Changes to a nanobody against an HTH domain-containing protein

The target is the HTH domain-containing protein from Alloalcanivorax xenomutans.

Target sequence: MSWQTSDFYRILGLLRSARQPVPMRRLIEELGVTRNTITRDFEYLRDFFGAPIVYDRDRNGHYYDPEAFAAA

Starting nanobody binder, numbered sequentially along the chain: QVQLQESGGGLVQAGGSLRLSCAASGSSIDDSAMTWYRQAPGKQREWVATMLIGLFLTYASSVEGRFTLSRDNAKNTVYLQMNSLKPEDTAVYYCNLRERGRQYWGQGTQVTVSS

The two are predicted to dock like this:
């Protein structure tokens, strides 16, 4: 966890600050990491913490939806 | 074993303030998702606010601008500062900790806001 904390914070920050869903390409460019790294981080954030990172099919991107915690 | 202890609830007049505490043991709040939920009688549990990994704060729209999350790492405790309280904020408030795919709940603390 602690050695990965900066990546998680940067991912969540990008998703929160964006007004539109963020495509994978933008995440790769902004974070300077591979698609596989971001995919692993998404899986970890979702599965370990229940972070509500949602894929928007129409816009081909991901966003953070904190209201989804209500469904917990 | 993860345990959560809420405190700080009580009776307050509308417009008043309360500060809720959730003290965690058995896990670090920096390695967890710490969430406050509330449930009024006869209603479904409602999400209030989440502190993700000690840093990333999000709030339900009904409380944003009035409620503030904070933490004290030395005490491994998360706080919910509730200002400008309204009668519709009346509920049992529950602290939730999510880590490693598991959830843990406190016993709840009653908040009652009189008009």

All structures and binding effects here are model predictions, so experiments might show something different.

1. Problem: With glycine in place of Asp31, aspartate in place of Leu52 and tyrosine in place of Arg98, would the binder hold the target more firmly?

Solution: No, it is predicted to hold less firmly, so the starting sequence remains the working design. Originally, Asp31 in CDR1 touches target Met1, Leu52 in CDR2 meets target Leu12, and Arg98 in CDR3 lies against target Phe49 and Gly50. The mutant cannot be placed reliably. A charge beside Leu12 may be costly, but no change is tested alone.

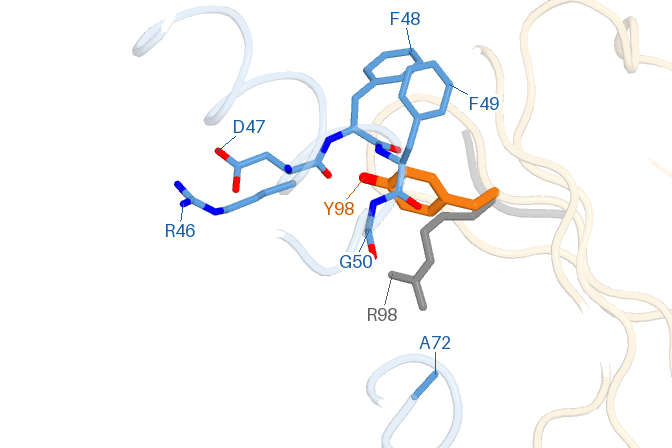
Tyrosine (orange) in place of binder Arg98 (gray), laid onto the earlier pose, with target residues including Phe48, Phe49 and Gly50 in blue. In every panel, a dashed line is a polar contact in that particular model; the text goes by what most predictions agree on, which may be fewer bonds.

2. Problem: Is the mutant with valine in place of Ser32 and tryptophan in place of Phe56 predicted to bind more strongly?

Solution: No, predicted binding is weaker. Ser32 in CDR1 only grazes target Phe49, whereas Phe56 in CDR2 rests against target Leu12, Gly13, Arg16 and Tyr64. The larger tryptophan may fit that surface poorly, though the mutant's contacts are uncertain.

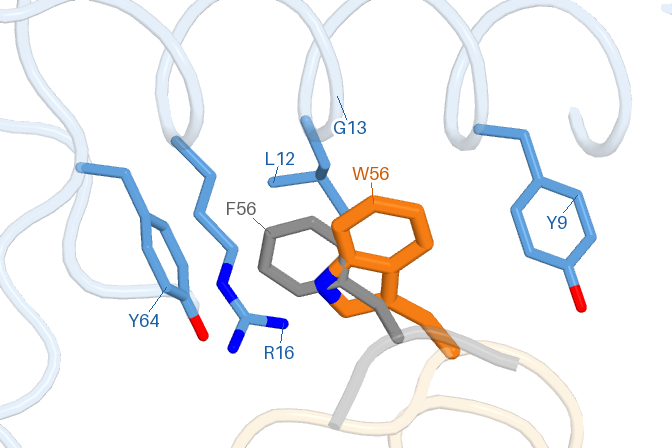
Tryptophan in place of binder Phe56, with target Leu12, Gly13, Arg16 and Tyr64.

3. Problem: Could aspartate in place of Ser32, tyrosine in place of Leu57 and glutamate in place of Gly101 weaken the interaction?

Solution: Yes, they are expected to weaken it. Beforehand, Ser32 brushes target Phe49, Leu57 in CDR2 has no steady partner, and Gly101 in CDR3 shares a backbone-to-backbone hydrogen bond with target Phe48. No dependable pose emerges, but two new acids may suit this aromatic patch badly.

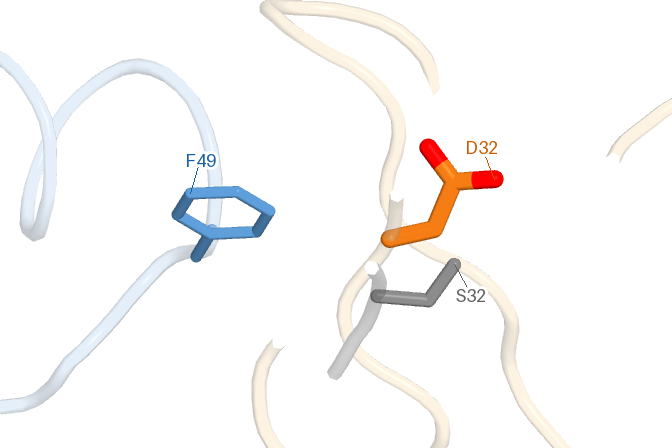
Aspartate in place of binder Ser32, with target Phe49.

4. Problem: True or false: tyrosine in place of Thr50 would cost the binder some binding.

Solution: True, a loss is predicted. Thr50 in CDR2 makes no lasting target contact in the working design, and the mutant's position on the target is unresolved. The contacts therefore do not explain the loss.

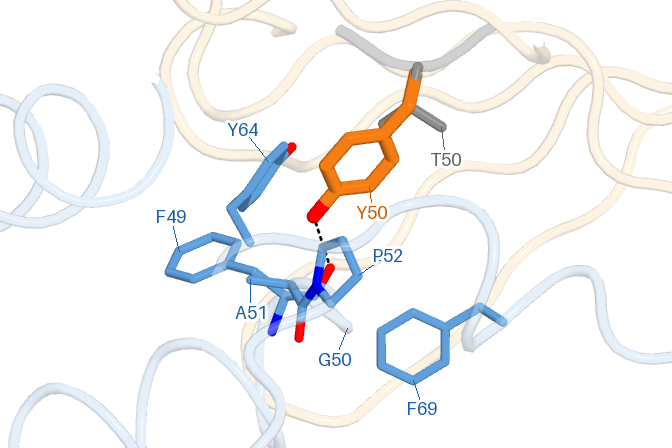
Tyrosine in place of binder Thr50, with target Pro52, Tyr64 and Phe69.

5. Problem: With serine in place of Asp31, would the binder grip the target more firmly?

Solution: No, the modelled grip is about as firm as before, and the working design stays unchanged. The contact with target Met1 gives way to a faint touch on target Phe49, and binder Leu52 leaves target Leu12. This suggests that neither lost contact is essential.

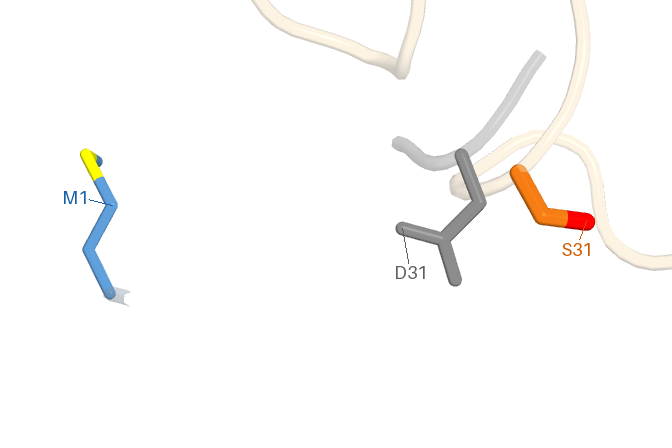
Serine in place of binder Asp31, with target Met1.

6. Problem: Is the mutant with valine in place of Ala33 and serine in place of Ile53 predicted to bind more strongly?

Solution: No, it is predicted to bind more weakly. Ala33 in CDR1 sits against target Phe49, and Ile53 in CDR2 against target Phe8 and Phe49. The new arrangement is uncertain. Small, polar serine probably covers those rings less well, while valine could crowd Phe49.

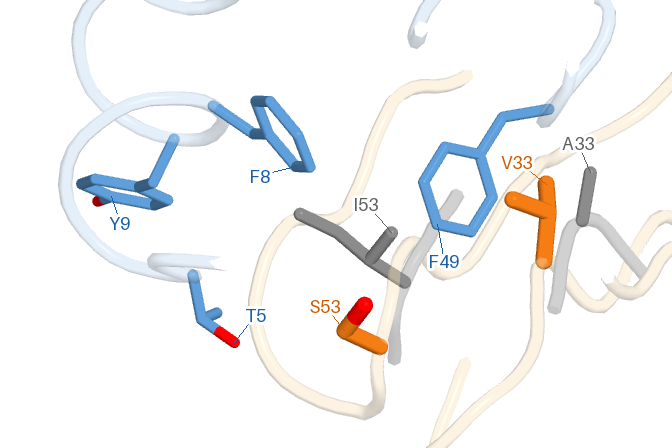
Serine in place of binder Ile53 and valine in place of Ala33, with target Phe8, Tyr9 and Phe49.

7. Problem: Could isoleucine in place of Asp31 and valine in place of Thr58 weaken the interaction?

Solution: Yes, the computed interaction weakens. In the working design, Asp31 meets target Met1 and Thr58 in CDR2 meets target Tyr64. Valine keeps threonine's shape but lacks its hydroxyl, so polarity may matter here, although no trustworthy pose is available to support that.

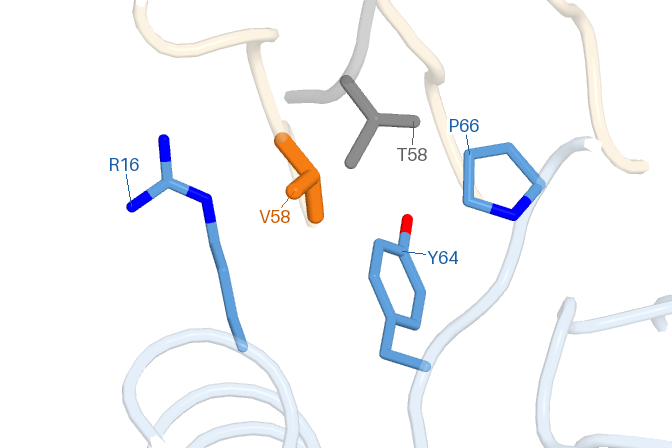
Valine in place of binder Thr58, with target Arg16, Tyr64 and Pro66.

8. Problem: True or false: leucine in place of both Asp31 and Ile53, with asparagine in place of Thr58, would cost some binding.

Solution: False, predicted binding improves, and this mutant becomes the working design. Where threonine simply touches target Tyr64, Asn58 hydrogen-bonds to target Arg16 and Tyr64 and also reaches Pro66 and Phe69. Leu53 keeps target Phe8 and Phe49 and adds Tyr9, through packing and a backbone hydrogen bond. Leu31 only skims target Thr5 and Phe49. Elsewhere, binder Arg98 gains a hydrogen bond to the backbone of target Asp47, while framework Trp47 loses target Glu67. The richer CDR2 contacts plausibly help, but the three changes share the credit.

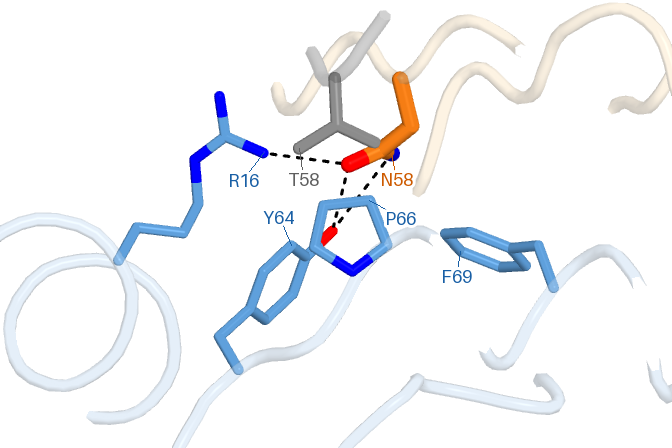
Asparagine in place of binder Thr58, with target Arg16, Tyr64, Pro66 and Phe69.

9. Problem: With glutamate in place of Leu55 and threonine in place of Asn58, would the binder hold on more firmly?

Solution: No, a looser hold is predicted. Leu55 in CDR2 leans on target Tyr9, and Asn58 bonds to target Arg16 and Tyr64. The mutant has no clear pose, but returning to threonine may forfeit those bonds, and glutamate may be a poor partner for an aromatic ring.

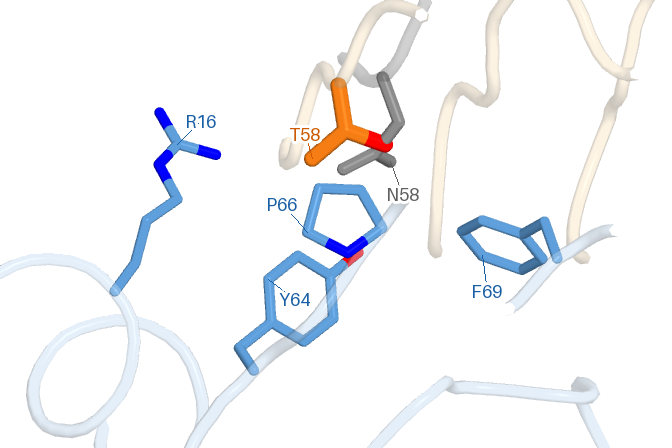
Threonine in place of binder Asn58, with target Arg16, Tyr64, Pro66 and Phe69.

10. Problem: Is stronger binding predicted with leucine in place of Phe56 and phenylalanine in place of Leu57?

Solution: No, the prediction is weaker binding. Phe56 now spans target Tyr9, Leu12, Gly13 and Arg16, while Leu57 scarcely reaches that arginine. The swap may pull a useful ring off the target helix, though the resulting contacts cannot be established.

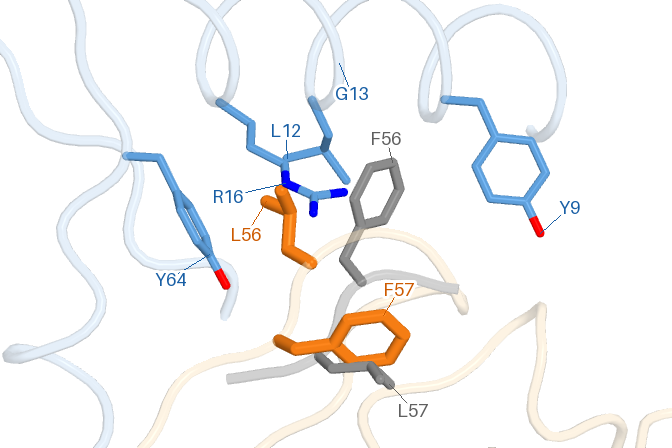
Leucine in place of binder Phe56 and phenylalanine in place of Leu57, with target Tyr9, Leu12, Gly13 and Arg16.

11. Problem: Could serine in place of Leu57 weaken the interaction?

Solution: Yes, it is expected to, and the working design keeps leucine. Leu57 makes only glancing contact with target Arg16, and the mutant cannot be positioned with confidence, so the contacts offer little explanation.

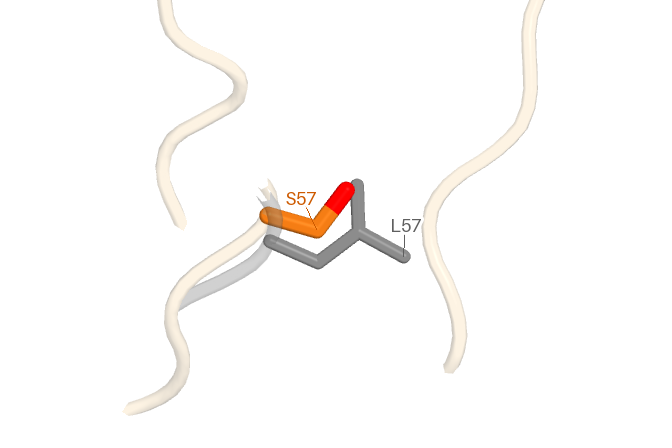
Serine in place of binder Leu57, with no target residue near enough to draw.

12. Problem: True or false: in the present working design, tyrosine in place of Thr50 would cost some binding.

Solution: False, a large gain is predicted, and the change is carried forward. Thr50 by now touches target Phe69. Tyrosine keeps that contact and adds a hydrogen bond to the backbone of target Pro66. Binder Thr35 also meets Phe69, and framework Tyr37 bonds to the backbone of target Ala72. Binder Trp47 trades target Ala70 for Glu67, while Asn58 loses its bond to target Arg16 and its contact with Phe69. The same change fares worse in mutant 4, so the changes from mutant 8 seem to create a setting in which tyrosine's reach is useful.

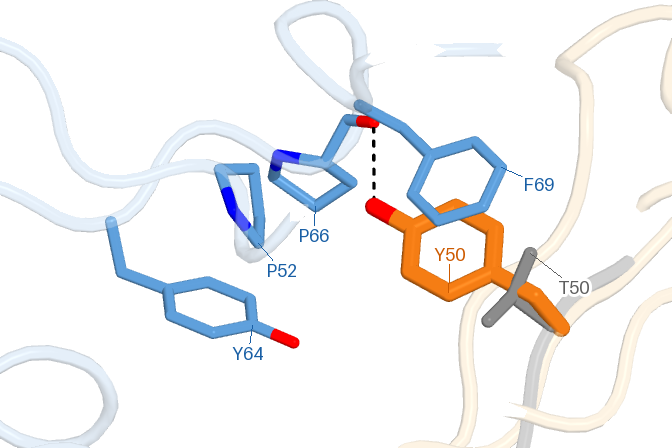
Tyrosine in place of binder Thr50, with target Pro52, Tyr64, Pro66 and Phe69.

13. Problem: With arginine in place of Leu55 and phenylalanine in place of Gly101, would the binder hold the target more firmly?

Solution: Yes, a firmer hold is predicted, and both changes join the working design. Arg55 lies against target Tyr9, as leucine does. Phe101 settles onto target Phe48, which glycine by now hardly touches, and binder Tyr37 picks up target Ala71. Either a positive charge beside the tyrosine ring or the added aromatic packing could account for the gain.

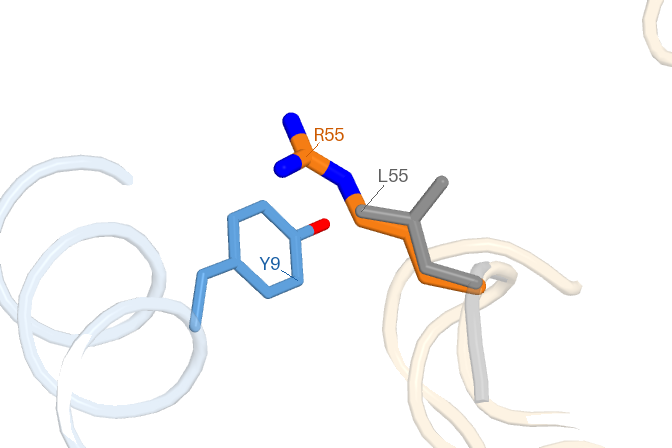
Arginine in place of binder Leu55, with target Tyr9.

14. Problem: Is the mutant with alanine in place of Ser32 and glutamate in place of Leu52 predicted to bind more strongly?

Solution: No, predicted binding is far weaker. Position 32 still just brushes target Phe49. Glu52 retains leucine's contact with target Ala51 and adds hydrogen bonds to that residue's backbone and to target Tyr64. However, binder Tyr50 and Arg98 lose their bonds to the target backbone at Pro66 and Ala70, respectively, and Tyr37 leaves target Ala71. Taking a charged group out of water may cost more than its new bonds repay.

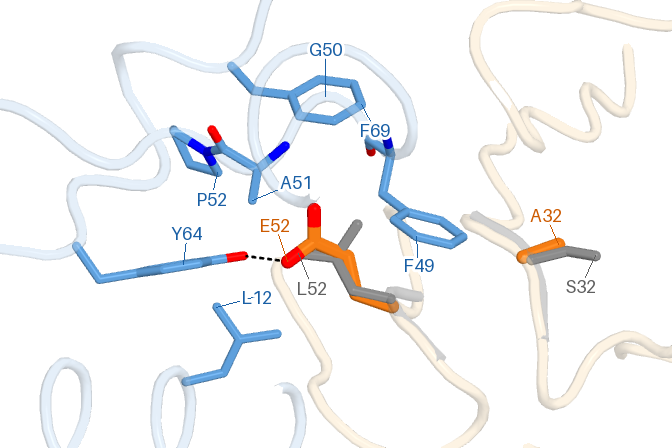
Glutamate in place of binder Leu52 and alanine in place of Ser32, with target Phe49, Ala51 and Tyr64.

15. Problem: Could glycine in place of Ser32, methionine in place of Leu53 and isoleucine in place of Arg55 weaken the interaction?

Solution: Yes, the modelled interaction is much weaker. Each position keeps its target partners: a light touch on Phe49 for Gly32, Phe8, Tyr9 and Phe49 for Met53, and Tyr9 for Ile55. Binder Arg100 loses target Phe48, which hardly explains so large a drop. Greater flexibility or the loss of arginine's charge might contribute.

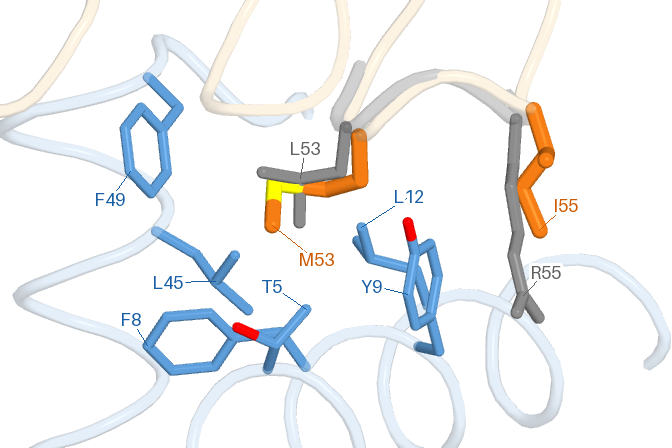
Methionine in place of binder Leu53 and isoleucine in place of Arg55, with target Phe8, Tyr9 and Phe49.

16. Problem: True or false: asparagine in place of Glu99 and proline in place of Arg100 would cost some binding.

Solution: False, a gain is predicted, and both CDR3 changes are kept. Asn99, like glutamate, only grazes target Phe48 and Phe49. Pro100 rests on both rings where arginine meets just Phe48, although binder Phe101 loses its own Phe48 contact. Proline may stiffen the loop in a suitable shape, but its effect is not separated from asparagine's.

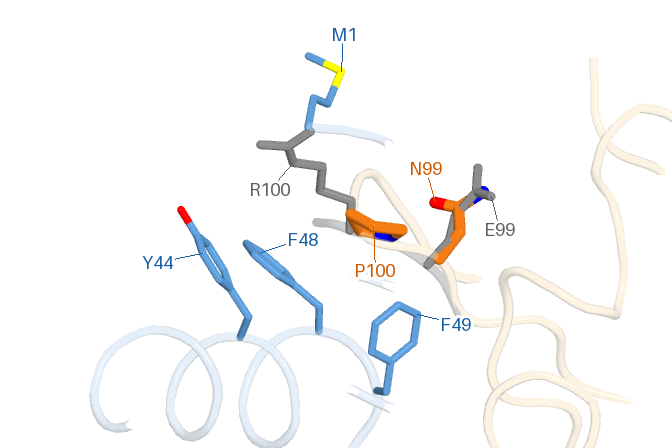
Proline in place of binder Arg100 and asparagine in place of Glu99, with target Phe48 and Phe49.

Mutant 16 is the best design overall, with a confidently modelled interface and far stronger predicted binding than the start.

Final sequence: QVQLQESGGGLVQAGGSLRLSCAASGSSIDLSAMTWYRQAPGKQREWVAYMLLGRFLNYASSVEGRFTLSRDNAKNTVYLQMNSLKPEDTAVYYCNLRNPFRQYWGQGTQVTVSS

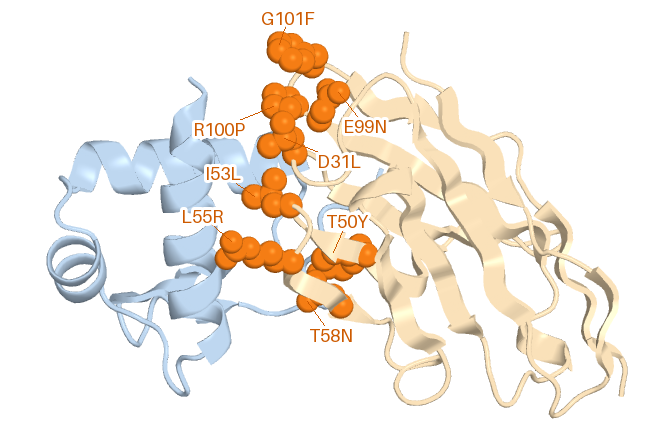
The whole final complex, with the target pale blue, the binder pale orange and side chains that differ from the start as orange spheres.

The predictions favor a binder that covers this target's aromatic residues and hydrogen-bonds to the nearby backbone. Around target Phe48 and Phe49, that means compact, nonpolar Ala33 and Pro100, plus long Arg98, which bonds to the target backbone at Asp47, Phe48 and Ala70. Along the target helix bearing Phe8, Tyr9 and Leu12, they favor aliphatic Leu53, aromatic Phe56 and positively charged Arg55.

On the target stretch from Tyr64 to Ala72, they favor side chains that both pack and hydrogen-bond: binder Tyr50, Asn58 and Tyr37, supported by framework Trp47 and Trp105. Tyr50 is the only change that improves predicted binding when made singly, and its benefit depends on the surrounding sequence.

The predictions also favor keeping leucine at binder positions 52 and 57. Serine at 57 is unfavorable by itself. Acids at 52 or 55, serine or methionine at 53, and replacements for Phe56 also look best avoided, though each is seen only alongside other changes. New hydrogen bonds at one position do not ensure a predicted gain when contacts elsewhere give way.